User: The target is the anaerobic ribonucleoside-triphosphate reductase activating protein from Pseudomonas aeruginosa.

Target sequence: RRQGVLQAVVYSGGDATLQAALGDAMRTVRELGFRVGLHSAGINPRAFARVLAQSDWVGFDVKAPAEDVAAITGVDGSGAANWRSLECLLDSGVAYECRTTVHWRLFDSERLWRLATRLREMGVERFAVQLARPARQLDPQLLAKPAPQGAAQLWRELEELFPAFELRDA

Starting minibinder: MRRRRRREKERLRRILRRRRDRGVDRRTRRRIRRAYRYALKLVGLREVSAVVRDDDGLYRFEVNAVELYRYLSDEIAR

All structures and binding effects here are computed, not measured. What does Y38→H do in the binder?

Advisor: It is expected to enhance affinity, and the variant becomes the incumbent. In the binder's second helix, histidine keeps tyrosine's hydrogen bond to target Y11 and its contacts with target A25, T28 and V29. Binder I76 also gains contact with target L32. The smaller ring may let the helices settle better, though its own contacts don't explain the gain.

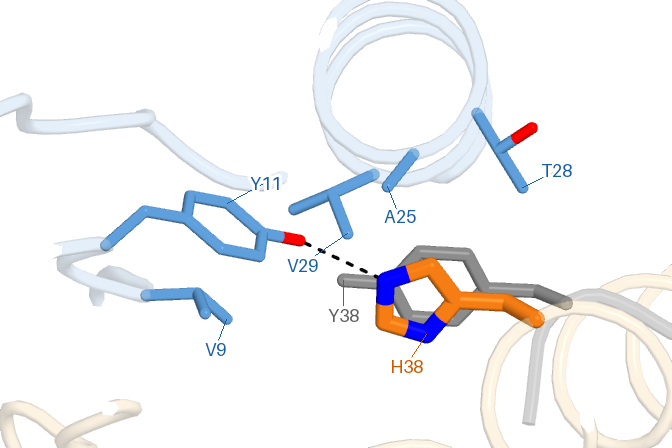
Y38→H near target Y11, A25, T28 and V29, with the old side chain gray, the new one orange and target residues blue. Dashes in these pictures mark polar contacts in a single prediction; the text goes by what most predictions agree on, which may be fewer bonds.

User: What about A50→F, D54→S and Y71→L together?

Advisor: This is a far poorer predicted binder, with no reliable placement on the target. In the incumbent, first-strand residues A50 and D54 only graze the target, while Y71, in the third helix, rests on target L6 and hydrogen-bonds to the backbone of target R2. Leucine cannot make that bond, but this variant doesn't separate the edits.

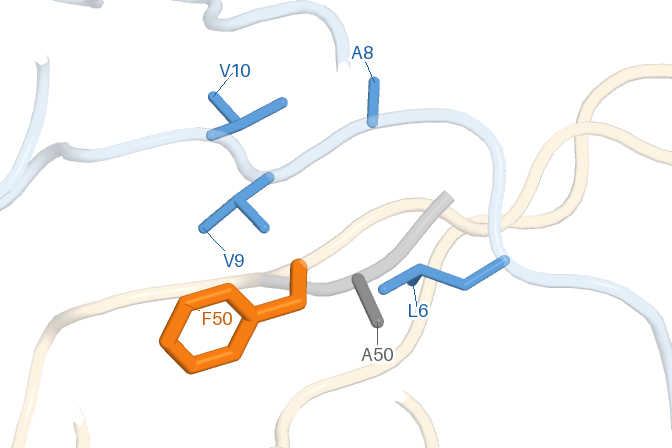
A50→F overlaid on the incumbent's pose, near target L6, A8, V9 and V10.

User: And L45→R with R60→E?

Advisor: The pair is predicted to diminish binding sharply, leaving the pose uncertain. Binder loop residue L45 touches target Q19, and R60, on the second strand, lies against target V10 and hydrogen-bonds to target H39. Adding a charge at the first site or reversing it at the second could be responsible.

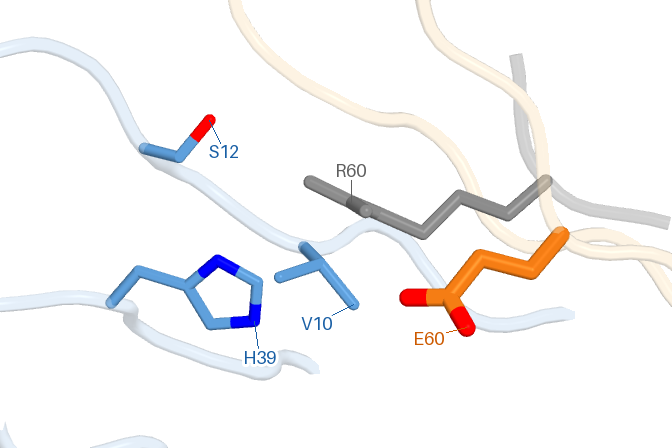
R60→E beside target V10, S12 and H39.

User: What does A50→F do alone?

Advisor: It is expected to reduce affinity greatly, again with no dependable pose. Binder A50 makes only glancing contact with target L6 and A8, but that need not mean spare room. A phenyl ring probably crowds the site where the binder and target strands pair.

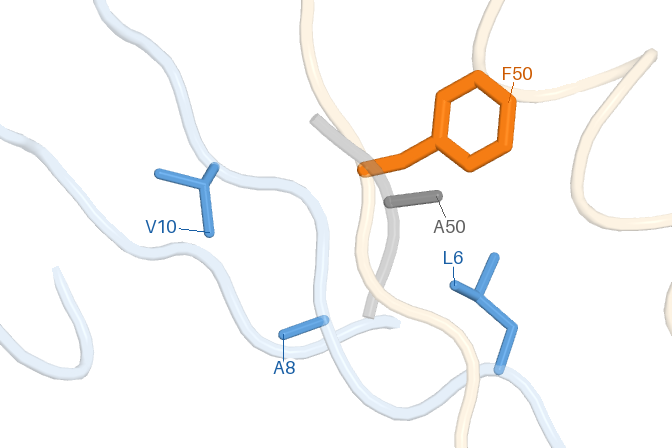
A50→F beside target L6, A8 and V10.

User: How about R53→L?

Advisor: Predicted binding falls steeply, and the docking becomes unreliable. Binder R53, in the first strand, pairs its backbone with target V5 and lays its side chain along target Q7. Leucine has the same backbone groups, so the loss likely reflects arginine's reach or charge.

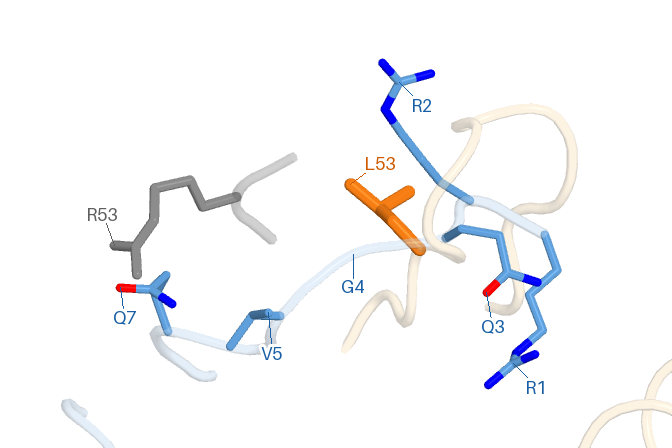
R53→L superimposed on the incumbent's pose, near target R2, V5 and Q7.

User: What happens with E47→D and D56→G?

Advisor: The variant is a poorer predicted binder. Both edits are in binder loops. D47 retains the backbone bonds to target S12 but loses glutamate's hydrogen bond to the backbone of target G13, perhaps because it is shorter. Position 56 has no lasting target contact either way, though glycine could loosen its loop. Binder R34 gains packing with target E31, while binder F61 and Y71 lose interactions with target R2.

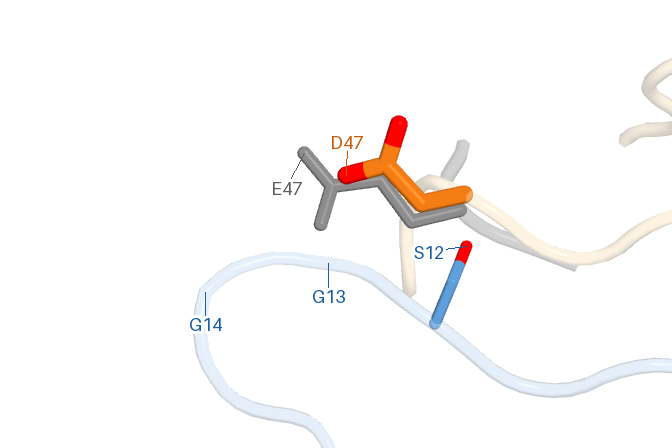
E47→D beside target S12, G13 and G14.

User: And K41→M?

Advisor: This is predicted to boost binding, so it joins Y38→H in the incumbent. In the second helix, binder K41 forms a salt bridge with target D24, whereas methionine settles against target A25. Nonpolar contact with this target helix seems worth more than the charge pair, even though binder V48 loses contact with target Y11.

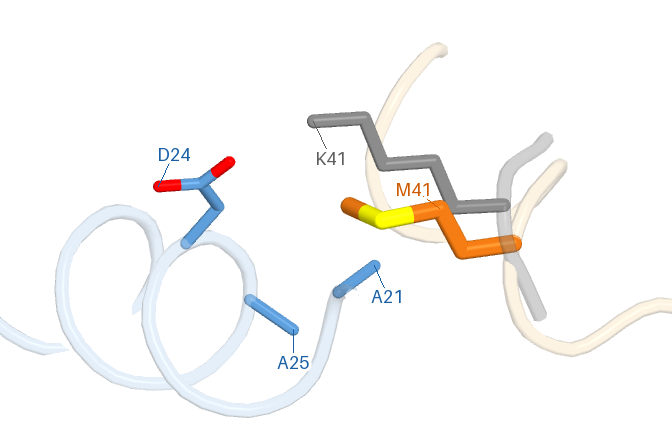
K41→M near target A21, D24 and A25.

User: What about V48→A with E75→Y?

Advisor: Together they are expected to reduce affinity severely, and no trustworthy pose emerges. Binder V48 sits loosely beside target V9, V10 and Y11, and E75, in the third helix, leans on target F34. Alanine may weaken the first strand, or tyrosine may be too bulky.

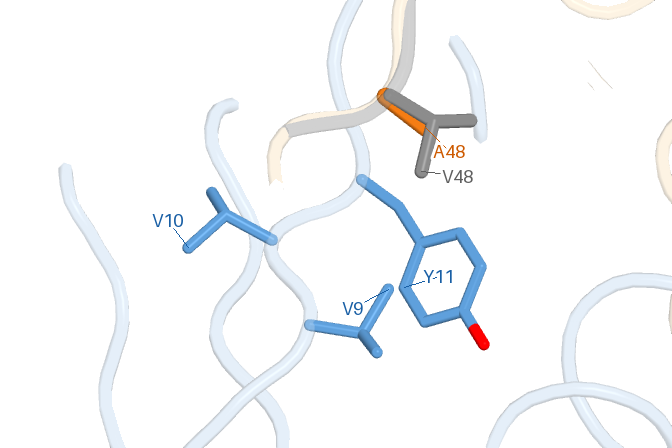
V48→A next to target V9, V10 and Y11.

User: And V51→A by itself?

Advisor: It makes a much poorer predicted binder. Binder V51 pairs its backbone with target Q7 and A8 and nestles against the latter, while alanine only brushes target L6 and A8. Farther away, binder E47 loses a hydrogen bond to target S12, D54 its salt bridge to target R2, and Y71 its contact with target L6. Valine's branched side chain favors strands and probably steadies the whole pairing.

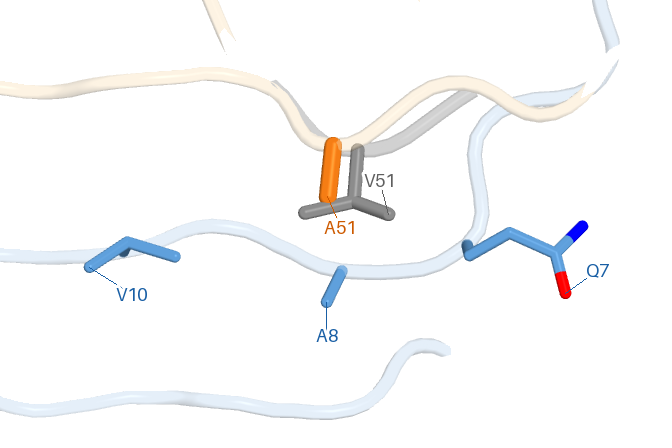
V51→A beside target Q7, A8 and V10.

User: What does E75→P do?

Advisor: It is predicted to diminish binding heavily, with no convincing placement. Binder E75 contacts target F34 from the third helix. Proline lacks the amide hydrogen that helices use for bonding, so it plausibly distorts the helix end while also removing that contact.

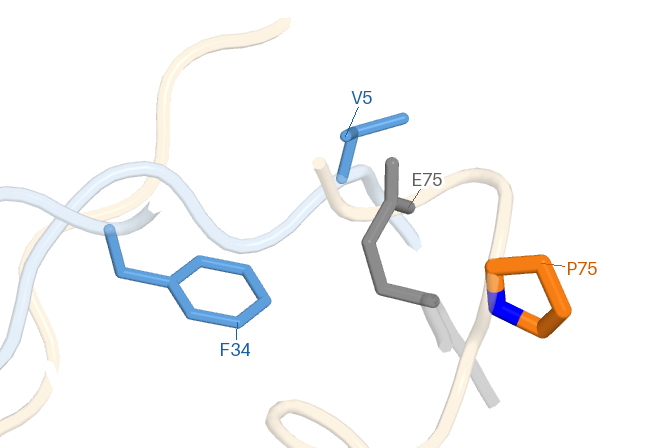
E75→P overlaid on the incumbent's pose, near target V5 and F34.

User: What about A50→F, D54→S and Y71→L on the present incumbent?

Advisor: Expected affinity again drops sharply, and the pose is unresolved. Here binder D54 has a salt bridge to target R2, and Y71 touches target R1, R2 and L6. Losing these could matter, but A50→F was damaging enough alone to be a likely explanation.

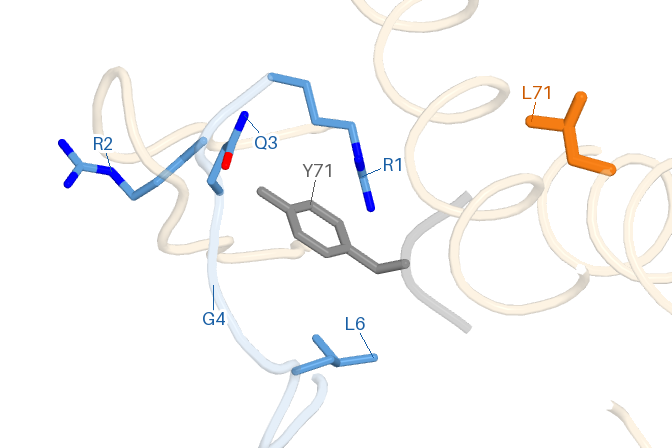
Y71→L superimposed on the incumbent's pose, near target R1, R2 and L6.

User: And E47→V, D54→S and L72→M?

Advisor: This is a better predicted binder, and all three edits enter the incumbent. Binder V47 keeps backbone pairing with target S12 but gives up the hydrogen bond to target G13. S54 trades the salt bridge with target R2 for a hydrogen bond to the backbone of target Q3. In the third helix, M72 covers target L6 and F34 as leucine did.

Binder R34, V48 and I76 also gain contact with target L32, Y11 and F34, respectively. Broader nonpolar packing may explain the gain, though no single edit can be credited.

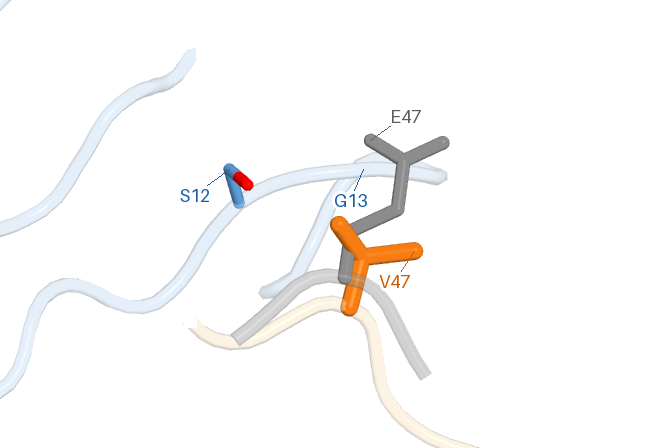
E47→V beside target S12 and G13.

User: What about V47→D with V52→L?

Advisor: They are expected to reduce affinity. Binder D47 loses the backbone pairing with target S12 and only skims that loop. In the first strand, L52 keeps valine's contact with target L6 but not target G4. Binder L45 gains contact with target Q19, but R53, S54 and Y59 lose interactions with target Q7, Q3 and R2, respectively. Both variants with D47 fare worse, which makes it a suspect, although neither isolates it.

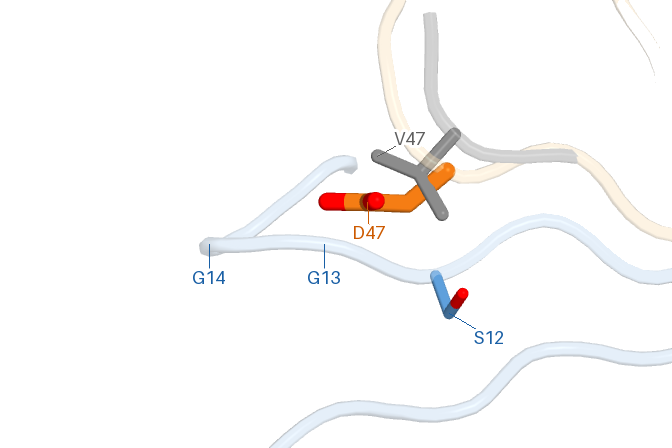
V47→D beside target S12, G13 and G14.

User: How do V51→S and L68→I fare?

Advisor: Predicted binding is far weaker, with no credible pose. Serine removes the branched, nonpolar side chain that binder V51 sets against target A8, echoing V51→A. Isoleucine may also fit less well where L68, in the third helix, meets target L6 and V9.

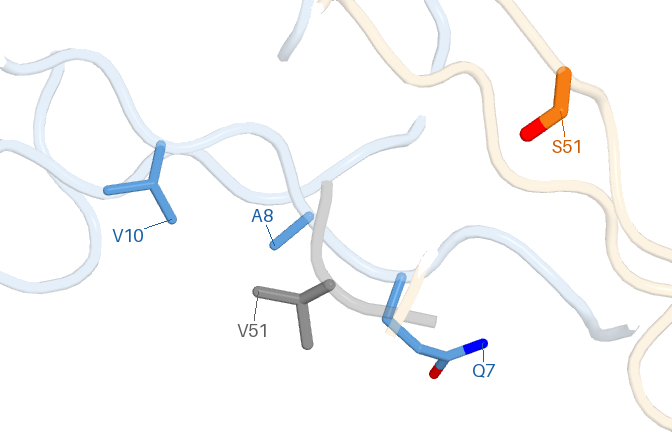
V51→S overlaid on the incumbent's pose, near target Q7, A8 and V10.

User: And R31→E, S49→D and F61→W?

Advisor: The combination is predicted to diminish binding greatly. In the second helix, binder R31 touches target L32 and hydrogen-bonds to its backbone carbonyl, a bond glutamate cannot donate. D49 preserves backbone pairing with target V10 and adds contact there. W61, on the second strand, loses phenylalanine's contact with target R2. Binder Y71 also loses its bond to target R2, and I76 its contact with target F34. The damage may be shared among the edits.

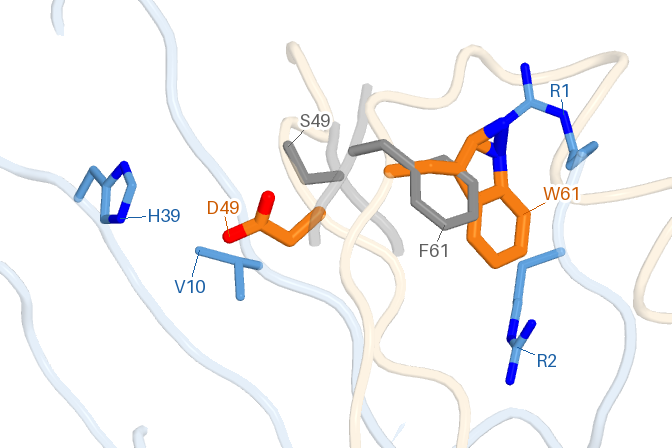
S49→D and F61→W with target R1, R2, V10 and H39.

User: What about R31→M with L68→K?

Advisor: The result is a far poorer predicted binder whose placement is uncertain. Methionine cannot replace binder R31's hydrogen bond to target L32, and lysine brings a charge to the greasy patch of target L6 and V9. Either could be costly.

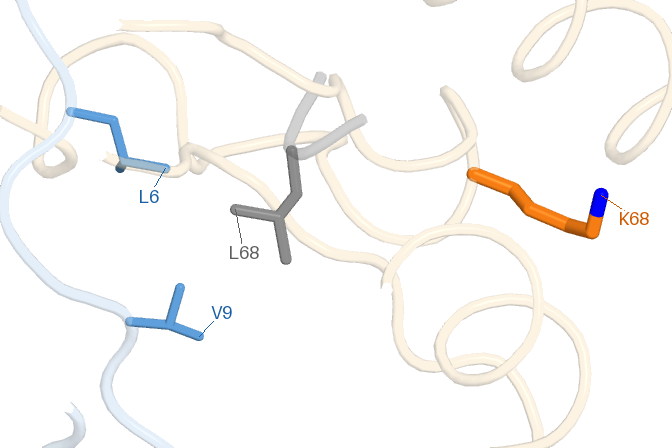
L68→K superimposed on the incumbent's pose, near target L6 and V9.

User: And V52→L with Y69→F?

Advisor: These are expected to enhance affinity, and both are kept. Binder L52 extends valine's contacts with target G4 and L6 to include target R2 and V5. Position 69, in the third helix, has no persistent target contact before or after. Binder E75 gains contact with target V5, while V47 loses packing against target S12 and G13. Leucine's reach plausibly helps, but it did not spread this way alongside D47, and F69 may contribute indirectly.

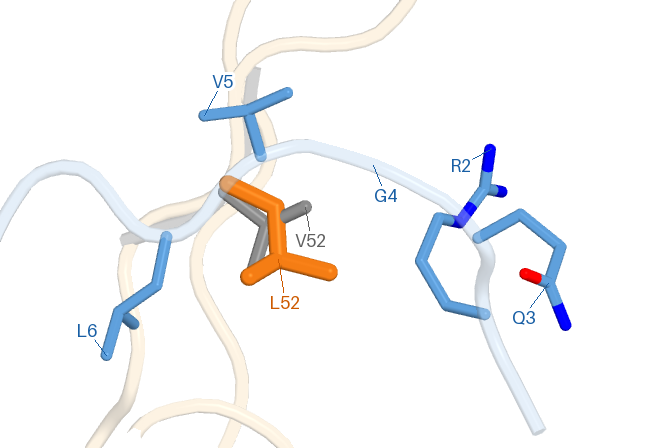
V52→L beside target R2, G4, V5 and L6.

User: Which design is best overall, and what does this target want?

Advisor: The incumbent, carrying Y38→H, K41→M, E47→V, V52→L, D54→S, Y69→F and L72→M, is a far better predicted binder than the start, with a confidently modelled interface.

Final sequence: MRRRRRREKERLRRILRRRRDRGVDRRTRRRIRRAYRHALMLVGLRVVSAVLRSDDGLYRFEVNAVELFRYMSDEIAR

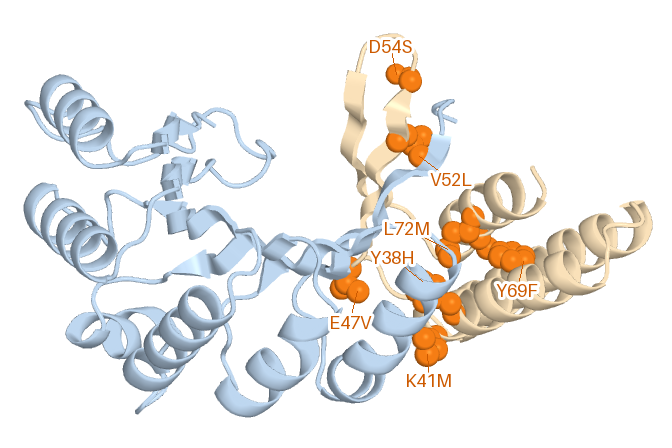
The final complex, with the target pale blue, the binder pale orange and side chains that differ from the start as orange spheres.

The predictions favor a binder strand that pairs with the target from V5 to S12, through the backbones of binder positions 47, 49, 51 and 53. Along it, they prefer a small residue at 50, branched valine at 51 and long, charged arginine at 53. Valine at 47 and leucine at 52 also suit it, each in combination with other edits.

On either side, they favor mostly nonpolar packing. Binder H38 and M41 meet the target helix around A25, with histidine also bonding to target Y11. Binder L68, M72 and I76 together cover target L6, V9, L32 and F34. The best design also retains hydrogen-bond donors: binder R31 for the backbone of target L32, R60 for target H39 and Y71 for the backbone of target R2. Salt bridges from binder positions 41 and 54 appear dispensable.

The clearest things to avoid are phenylalanine at binder position 50, alanine at 51, leucine at 53 and proline at 75. Less certainly, since these edits came with others, the predictions disfavor aspartate at 47, a charge at 68 and replacing the arginines at 31 and 60.